The target was the plasmid stabilization system protein from Sphaerospermopsis.

Target sequence: MNIAWTPKSLRSFKRLIRKYPNLRPLIEQTLLQLAEDPFYPSLRTHKLKGELANVWSCSIDYNYRILFEFVENTEDQQEAILLLNLGTHDEVY

Starting nanobody (the binder), numbered sequentially like the target: EVQLVESGGGLVQAGESLRLSCAASGSSSRMAGYGWYRQPPGKQREGVAAIYSGGITEYAESVKGRFAISKANAKNTVYLQMNSLRPEDTAVYYCKVDAIFSDYWGQGTQVTVSS

Predicted structure:
Amino acid sequence: MNIAWTPKSLRSFKRLIRKYPNLRPLIEQTLLQLAEDPFYPSLRTHKLKGELANVWSCSIDYNYRILFEFVENTEDQQEAILLLNLGTHDEVY
Amino acid sequence: EVQLVESGGGLVQAGESLRLSCAASGSSSRMAGYGWYRQPPGKQREGVAAIYSGGITEYAESVKGRFAISKANAKNTVYLQMNSLRPEDTAVYYCKVDAIFSDYWGQGTQVTVSS
Repeated sequence: MNIAWTPKSLRSFKRLIRKYPNLRPLIEQTLLQLAEDPFYPSLRTHKLKGELANVWSCSIDYNYRILFEFVENTEDQQEAILLLNLGTHDEVY
Repeated sequence: EVQLVESGGGLVQAGESLRLSCAASGSSSRMAGYGWYRQPPGKQREGVAAIYSGGITEYAESVKGRFAISKANAKNTVYLQMNSLRPEDTAVYYCKVDAIFSDYWGQGTQVTVSS
């Protein structure tokens, strides 16, 4: 699947890697796994409930999460993963 | 490594339009976002417009409704349509590309708007 960015997710990514440079390779590996198989077991992907319906969460590591949704790319009508936010549980929820 | 080439700048009269282009070459990796920045004479560089791979655009308040950013993914090219130009839009305009692992900047193109 293709990875698509929002302003918020890109700003969060840049903030995290500036503050925590060692987090960059973990985020990169997580994004590659998410693009290949969003339900790969180590991602611990799950759908959020309530007002965040259609929002999914996966793990970068024990502290950090990626929030995303599945979207259809209008150019080729293929499914894509739209990144909504990255950060700790408290930062993204 | 990505190289960026801006074009389309020049001298125009107030109220006229210009279209800037920024062509990316070198790397074929997907870009997270594209941006236009400008540096007015004697001032610091400021953001003008951005487009993200998710399709969302952002604009500085001073250009909203006059400028439009767009991209052609097949050509790795981003455009800035600048309408209703004003003398205060005079600046060197820079393209920036946010590749996930690196940021790249162009050399800049001069836009001069006379009254």

Every structure and outcome here reflects a prediction model's reading of the interface, and none was measured in a laboratory.

The first round made the binder mutations G54->E/F101->L. G54, in CDR2, shared a backbone hydrogen bond with the target's W5, while F101, in CDR3, hydrogen-bonded through its backbone to target R24 and lay against E28. The variant came out far behind the starting design in the prediction, with no reliable placement on the target. A long, charged glutamate may have fitted poorly where the two backbones met.

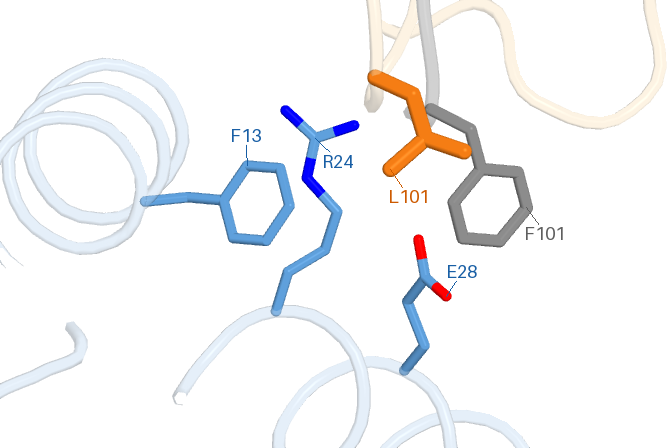
Binder mutation F101->L near target F13, R24 and E28, with the old side chain gray, the new one orange and the target's residues blue. Each close-up shows one of several predicted models, with close polar atoms joined by dashes; only those that persist from model to model count as bonds in the text.

G54->V/D98->M altered the same glycine along with CDR3's D98, which touched target L10 and formed a salt bridge with K14. By the model, this nanobody was much less likely to bind, and its position was uncertain. Methionine could not pair with a positive charge, and branched valine may have crowded the backbone contact.

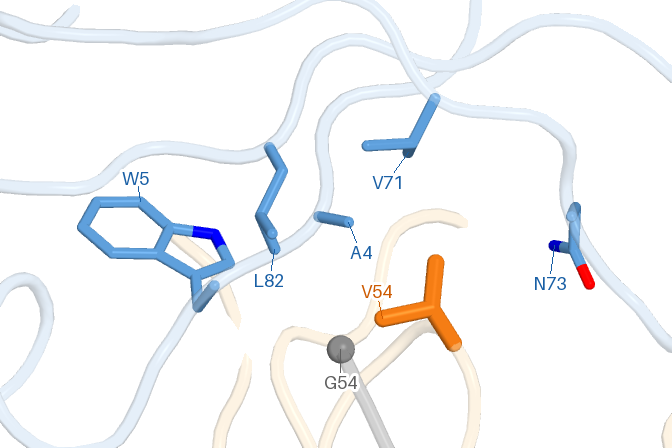
Binder G54->V beside target A4, W5, V71, N73 and L82.

In Y52->F/I100->L, the CDR2 tyrosine had rested on target T6, P7 and L10, and the CDR3 isoleucine had touched W5 and made a backbone hydrogen bond to R24. The prediction was about level with the starting design, which was retained. F52 kept the tyrosine's contacts, suggesting that the hydroxyl was dispensable, whereas L100 only grazed target W5 and F13.

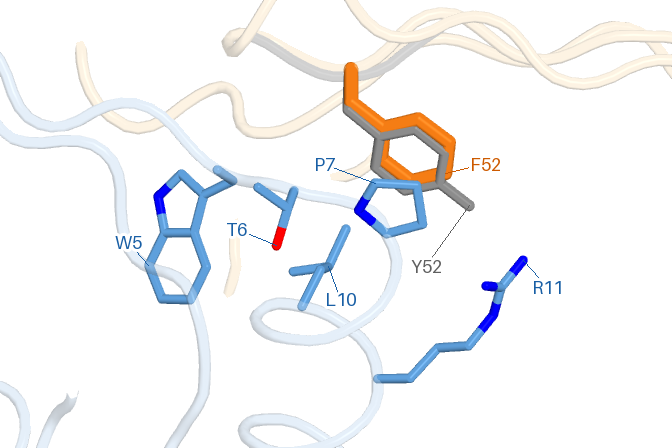
Binder Y52->F with target W5, T6, P7, L10 and R11.

Next came G54->N/I56->A, both in CDR2, at the glycine paired with target W5 and an isoleucine lying against T6 and P7. This pair fell far behind in the prediction and gave no trustworthy complex. Alanine offered less surface to cover the proline, and asparagine may have been too large for position 54.

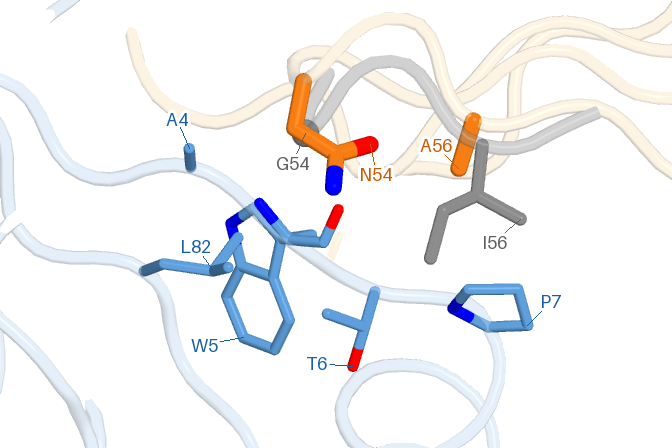
Binder G54->N/I56->A, laid onto the earlier design's pose, near target A4, W5, T6, P7 and L82.

Y52->L/S53->M replaced the ring over target T6, P7 and L10 and the neighboring CDR2 serine, which hydrogen-bonded to the backbone of W5. Binding became much less likely, by the model, which found no convincing arrangement. The loop had lost both a flat packing surface and a hydroxyl, and either could have mattered.

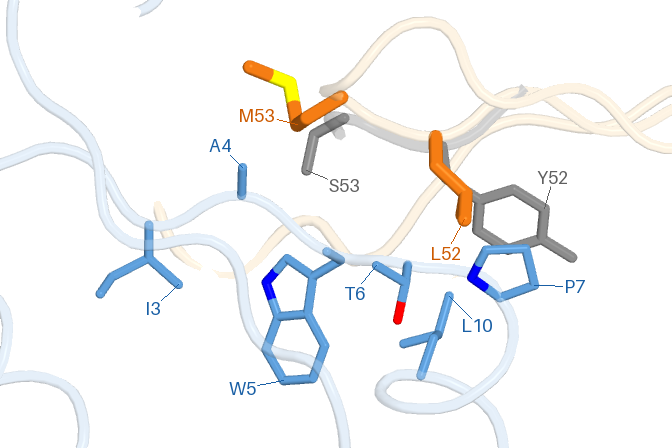
Binder Y52->L/S53->M, superposed on the earlier design's pose, with target I3, A4, W5, T6, P7 and L10.

A32->I/I56->L involved a CDR1 alanine nestled against target W5 and L10, and the isoleucine on T6 and P7. The variant trailed by a wide margin in the prediction and could not be placed with confidence. Both mutations preserved hydrophobic character, so shape was the likelier problem, perhaps through too much bulk at 32.

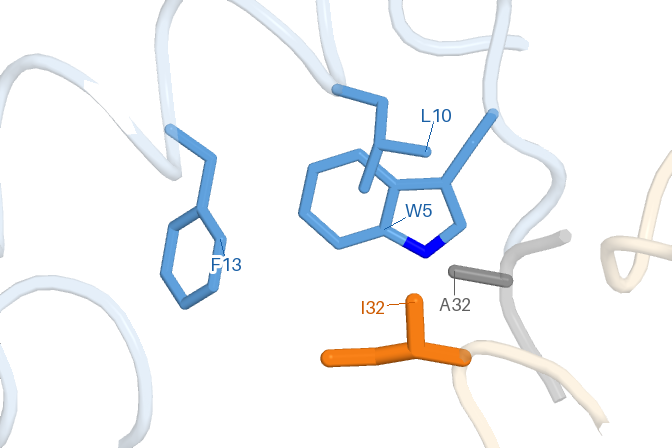
Binder A32->I facing target W5, L10 and F13.

The following round, Y52->M/I100->V, changed the tyrosine covering target T6, P7 and L10 and the isoleucine beside W5 and R24. The model judged it far less likely to bind and offered no dependable structure. Flexible methionine may have been a poor substitute for a rigid ring, though the shorter valine could also have contributed.

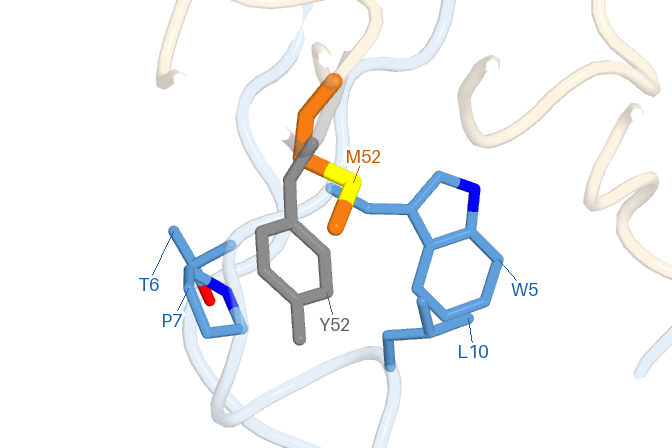
Binder Y52->M near target W5, T6, P7 and L10.

G54->S/F101->G returned to the glycine bonded to target W5 and the phenylalanine that met R24 and E28. It came out ahead in the prediction and became the best design so far. S54 kept the backbone pairing, added another hydrogen bond to the backbone of W5 and touched T6. G101 merely brushed target F13, K14, I17 and R24. Serine plausibly supplied a hydroxyl without much bulk, and glycine may have let CDR3 settle differently, but their shares could not be separated.

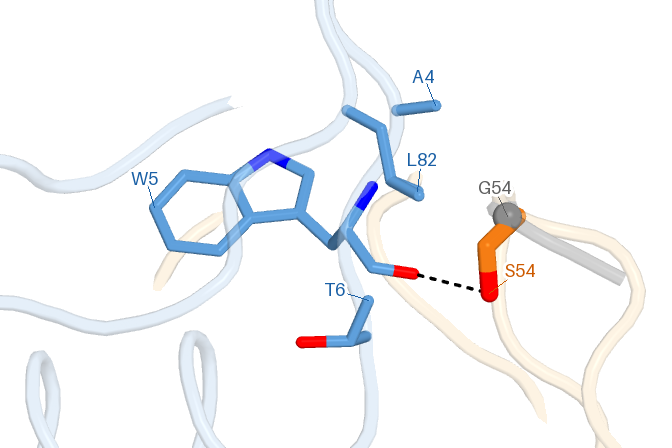
Binder G54->S alongside target A4, W5, T6 and L82.

On this new background, I56->R/I100->F exchanged the isoleucine on target T6 and P7 and the one that now touched W5 and F13 while bonding to R24. The variant was about as likely to bind, by the model, and was not adopted. R56 retained only P7, while F100 kept the backbone bond to R24 and lay against E28 and L31 instead. Both positions seemed able to trade contacts without a net gain.

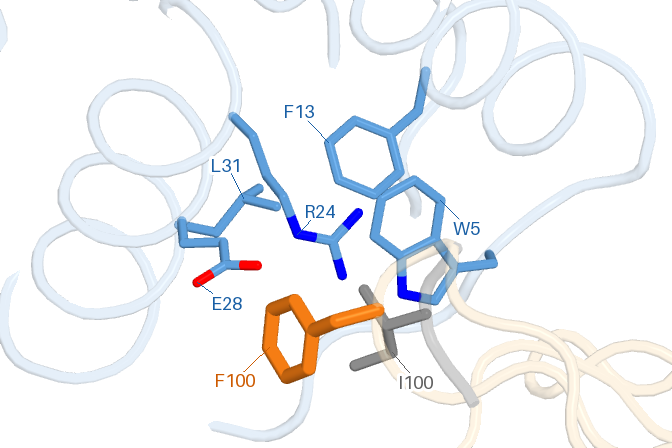
Binder I100->F among target W5, F13, R24, E28 and L31.

D98->N/G101->L altered two CDR3 residues, the aspartate paired with target K14 and the glycine with only glancing contacts. This design came out behind in the prediction. N98 still touched L10 and K14 but lacked the salt bridge. L101 made a backbone bond to R24 and met E28, and binder I100 shifted from F13 to E28. Because the two amino acids at 98 were so similar in shape, the missing charge was a plausible cause, although the leucine may have shared responsibility.

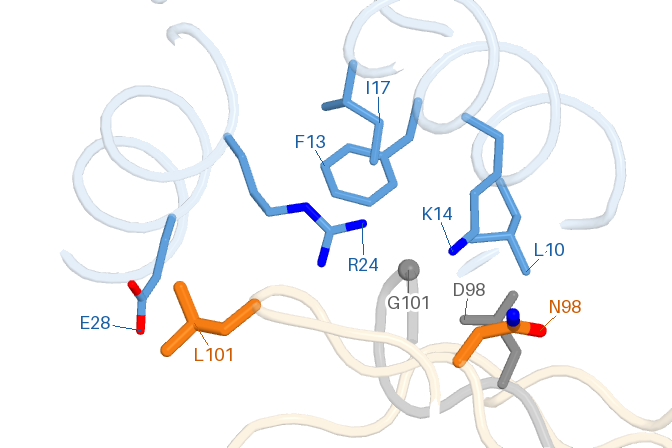
Binder D98->N/G101->L with target L10, F13, K14, I17, R24 and E28.

Y52->L/S54->M substituted the ring on target T6, P7 and L10 and the serine hydrogen-bonded to W5. By the model, it was much less likely to bind than the best design so far, and no clear binding mode emerged. Leucine again removed the aromatic surface, and methionine could not reproduce the serine's side-chain hydrogen bonding.

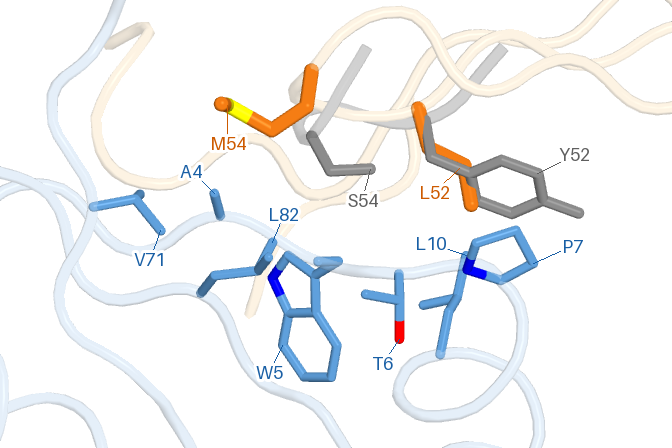
Binder Y52->L/S54->M near target A4, W5, T6, P7, L10, V71 and L82.

With S53->D/I56->L, the residues changed were the other serine bonded to target W5 and the isoleucine over T6 and P7. The prediction put the variant far behind, without a credible pose. Aspartate normally cannot donate a side-chain hydrogen bond, and its charge may have been unwelcome against the target's backbone. Leucine's part remained unresolved.

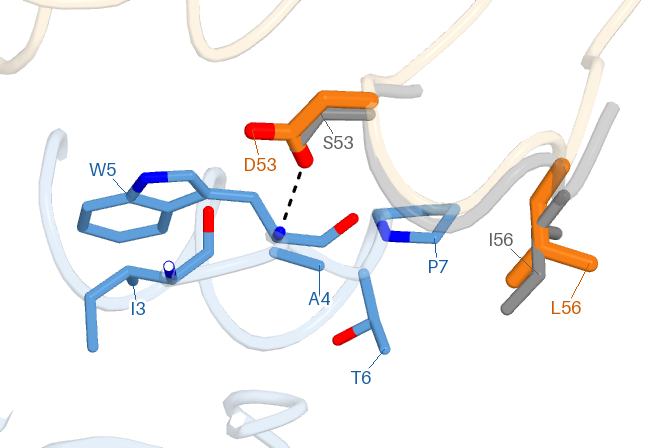
Binder S53->D/I56->L, with target I3, A4, W5, T6 and P7 drawn.

A32->Y/S53->L acted on two neighbors of target W5, the alanine that also touched L10 and the serine that reached its backbone. The modelled chance of binding dropped sharply, and the placement became unreliable. Two larger side chains probably overfilled a close-fitting region.

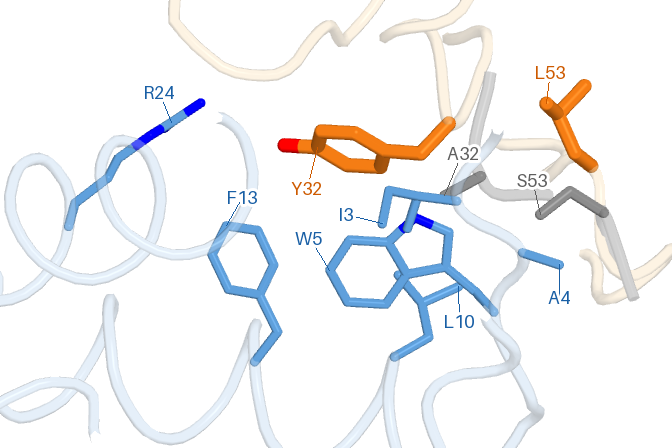
Binder A32->Y/S53->L beside target I3, A4, W5, L10, F13 and R24.

S53->L/D103->E combined the same replacement of the W5-bonded serine with a mutation of a CDR3 aspartate that formed a salt bridge to target K14. It too landed far behind in the prediction, with its orientation in doubt. Glutamate preserved the charge, which made the hydroxyl's loss at 53 the stronger suspect, though the longer acid was never tested alone.

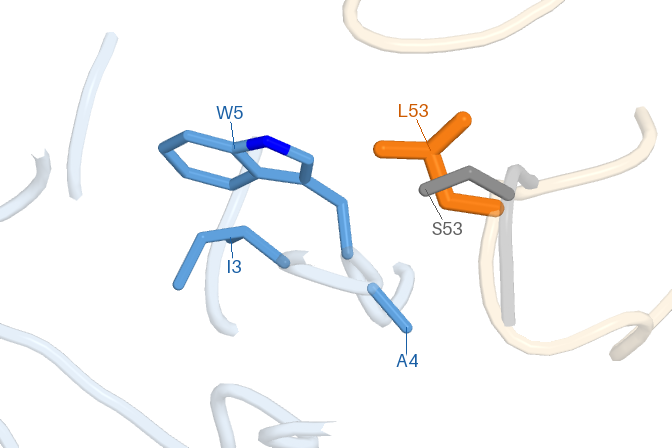
Binder S53->L, laid onto the earlier design's pose, next to target I3, A4 and W5.

S53->I/S54->T replaced both CDR2 serines that hydrogen-bonded to target W5. The result was far less likely to bind, by the model, and had no settled position. Isoleucine removed a hydroxyl at 53, while threonine kept one at 54 but added a methyl group that may not have fitted.

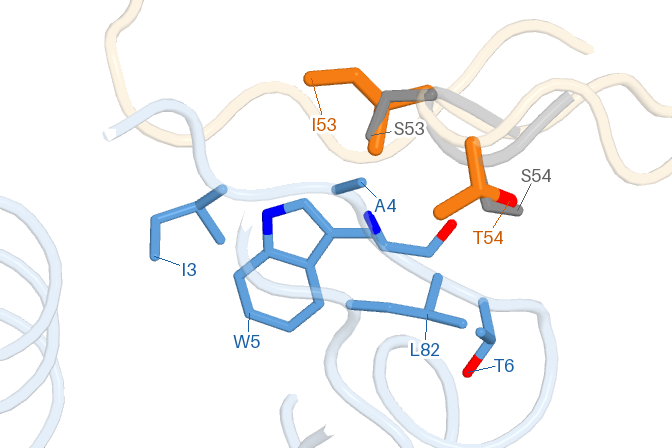
Binder S53->I/S54->T, superposed on the earlier design's pose, with target I3, A4, W5, T6 and L82.

K96->Y/D98->Y concerned the CDR3 charges near target K14: a lysine that placed like charge close to it and the aspartate that paired with it. The variant came out far behind in the prediction and yielded no reliable complex. Any relief from repulsion was apparently outweighed, perhaps by the missing acid or the bulk of two rings.

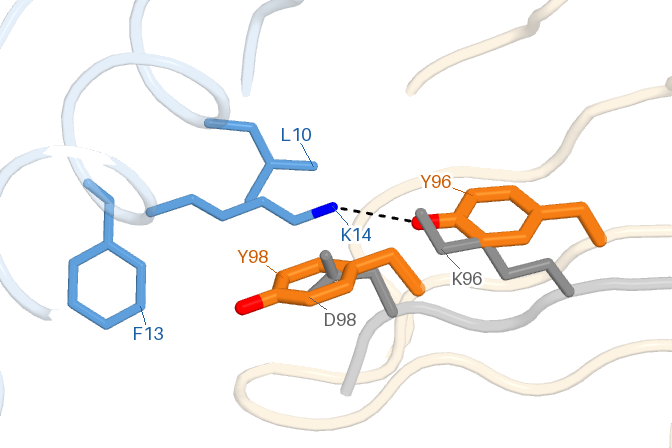
Binder K96->Y/D98->Y facing target L10, F13 and K14.

S54->G/K96->G removed the side chains of the serine at target W5 and T6 and the lysine near K14. Again the model found binding much less likely and could not place the nanobody securely. Since the starting design had accommodated G54, suspicion fell on position 96. Its lysine may have supported the shape of CDR3, a role its target contacts did not reveal.

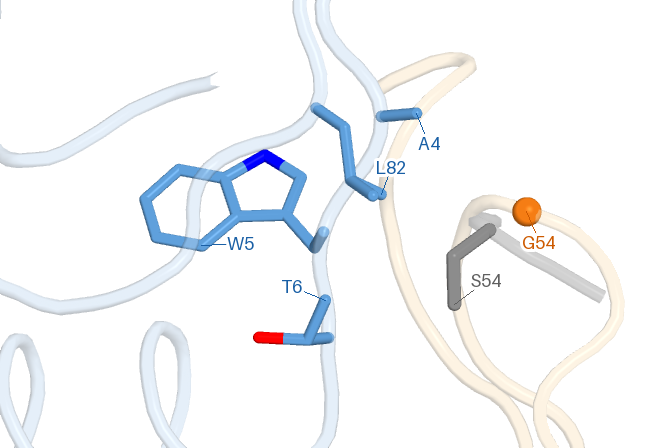
Binder S54->G, laid onto the earlier design's pose, near target A4, W5, T6 and L82.

G33->A/Y52->F changed a CDR1 glycine with no consistent target contact and the tyrosine on T6, P7 and L10. This variant was more likely to bind, by the model, and took over as the best design so far. F52 kept the same partners, and A33 lightly touched target L10. Elsewhere, binder A99 gained a backbone bond to R24, I100 moved from F13 to E28 and L31, and A32 lost contact with L10. Alanine may have steadied its loop, but neither mutation was isolated.

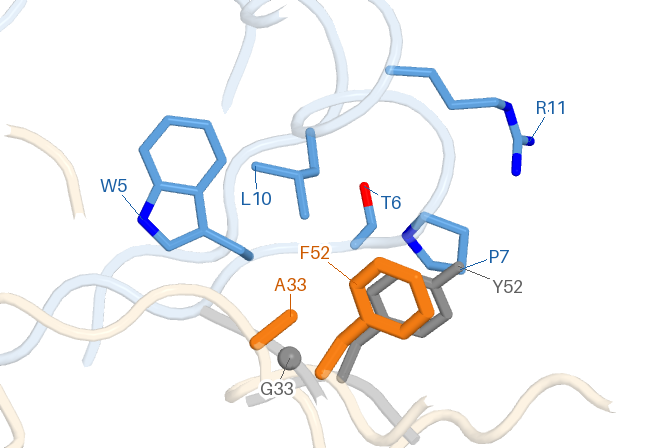
Binder G33->A/Y52->F with target W5, T6, P7, L10 and R11.

S53->T/S102->G altered the serine bonded to the backbone of target W5 and a CDR3 serine that just reached R24. The pair came out ahead in the prediction and was kept. T53 preserved the hydrogen bond, and G102 still only skimmed R24. Binder A32 regained L10, while A99 lost its bond to R24 and D103 lost a salt bridge to that arginine. These contacts did not explain the gain, though threonine, unlike the other replacements at 53, retained a hydroxyl.

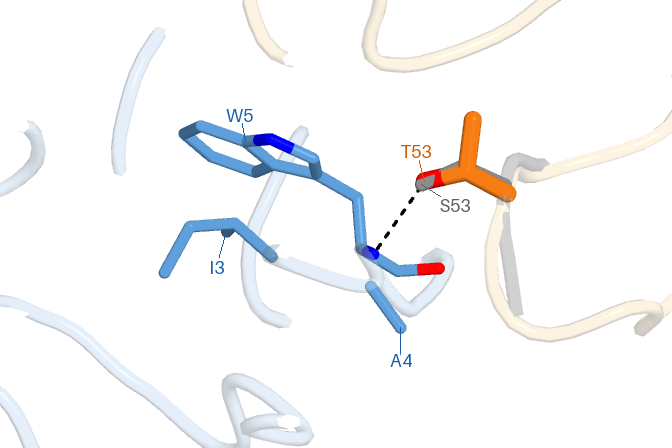
Binder S53->T next to target I3, A4 and W5.

That variant was the best overall. It carried G33->A/Y52->F/S53->T/G54->S/F101->G/S102->G, had a confidently predicted interface and was far more likely to bind than the starting nanobody, by the model.

Final sequence: EVQLVESGGGLVQAGESLRLSCAASGSSSRMAAYGWYRQPPGKQREGVAAIFTSGITEYAESVKGRFAISKANAKNTVYLQMNSLRPEDTAVYYCKVDAIGGDYWGQGTQVTVSS

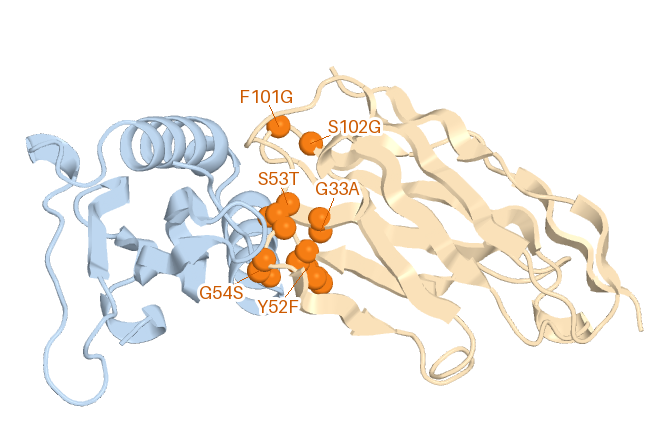
The whole final complex, with the target pale blue, the binder pale orange and side chains differing from the start as orange spheres.

Although mutations always came in pairs, the predictions favored a consistent pattern. The target's W5 backbone was best met by small hydroxyl-bearing residues, threonine or serine at binder position 53 and serine at 54. Its T6, P7 and L10 suited an aromatic ring at 52, flanked by I56 and E58, with alanine at 32 against W5 and L10. Target K14 was best served by aspartates at 98 and 103, with K96 retained despite its like charge. Around R24, the favored CDR3 offered backbone hydrogen bonds, a sizable hydrophobic residue at 100 reaching W5, F13 and E28, and glycines at 101 and 102, while binder R30 paired with target E28. The predictions argued against bulk at 32 or 54, loss of the ring at 52 or the hydroxyl at 53, and removal of the charged residues at 96 or 98.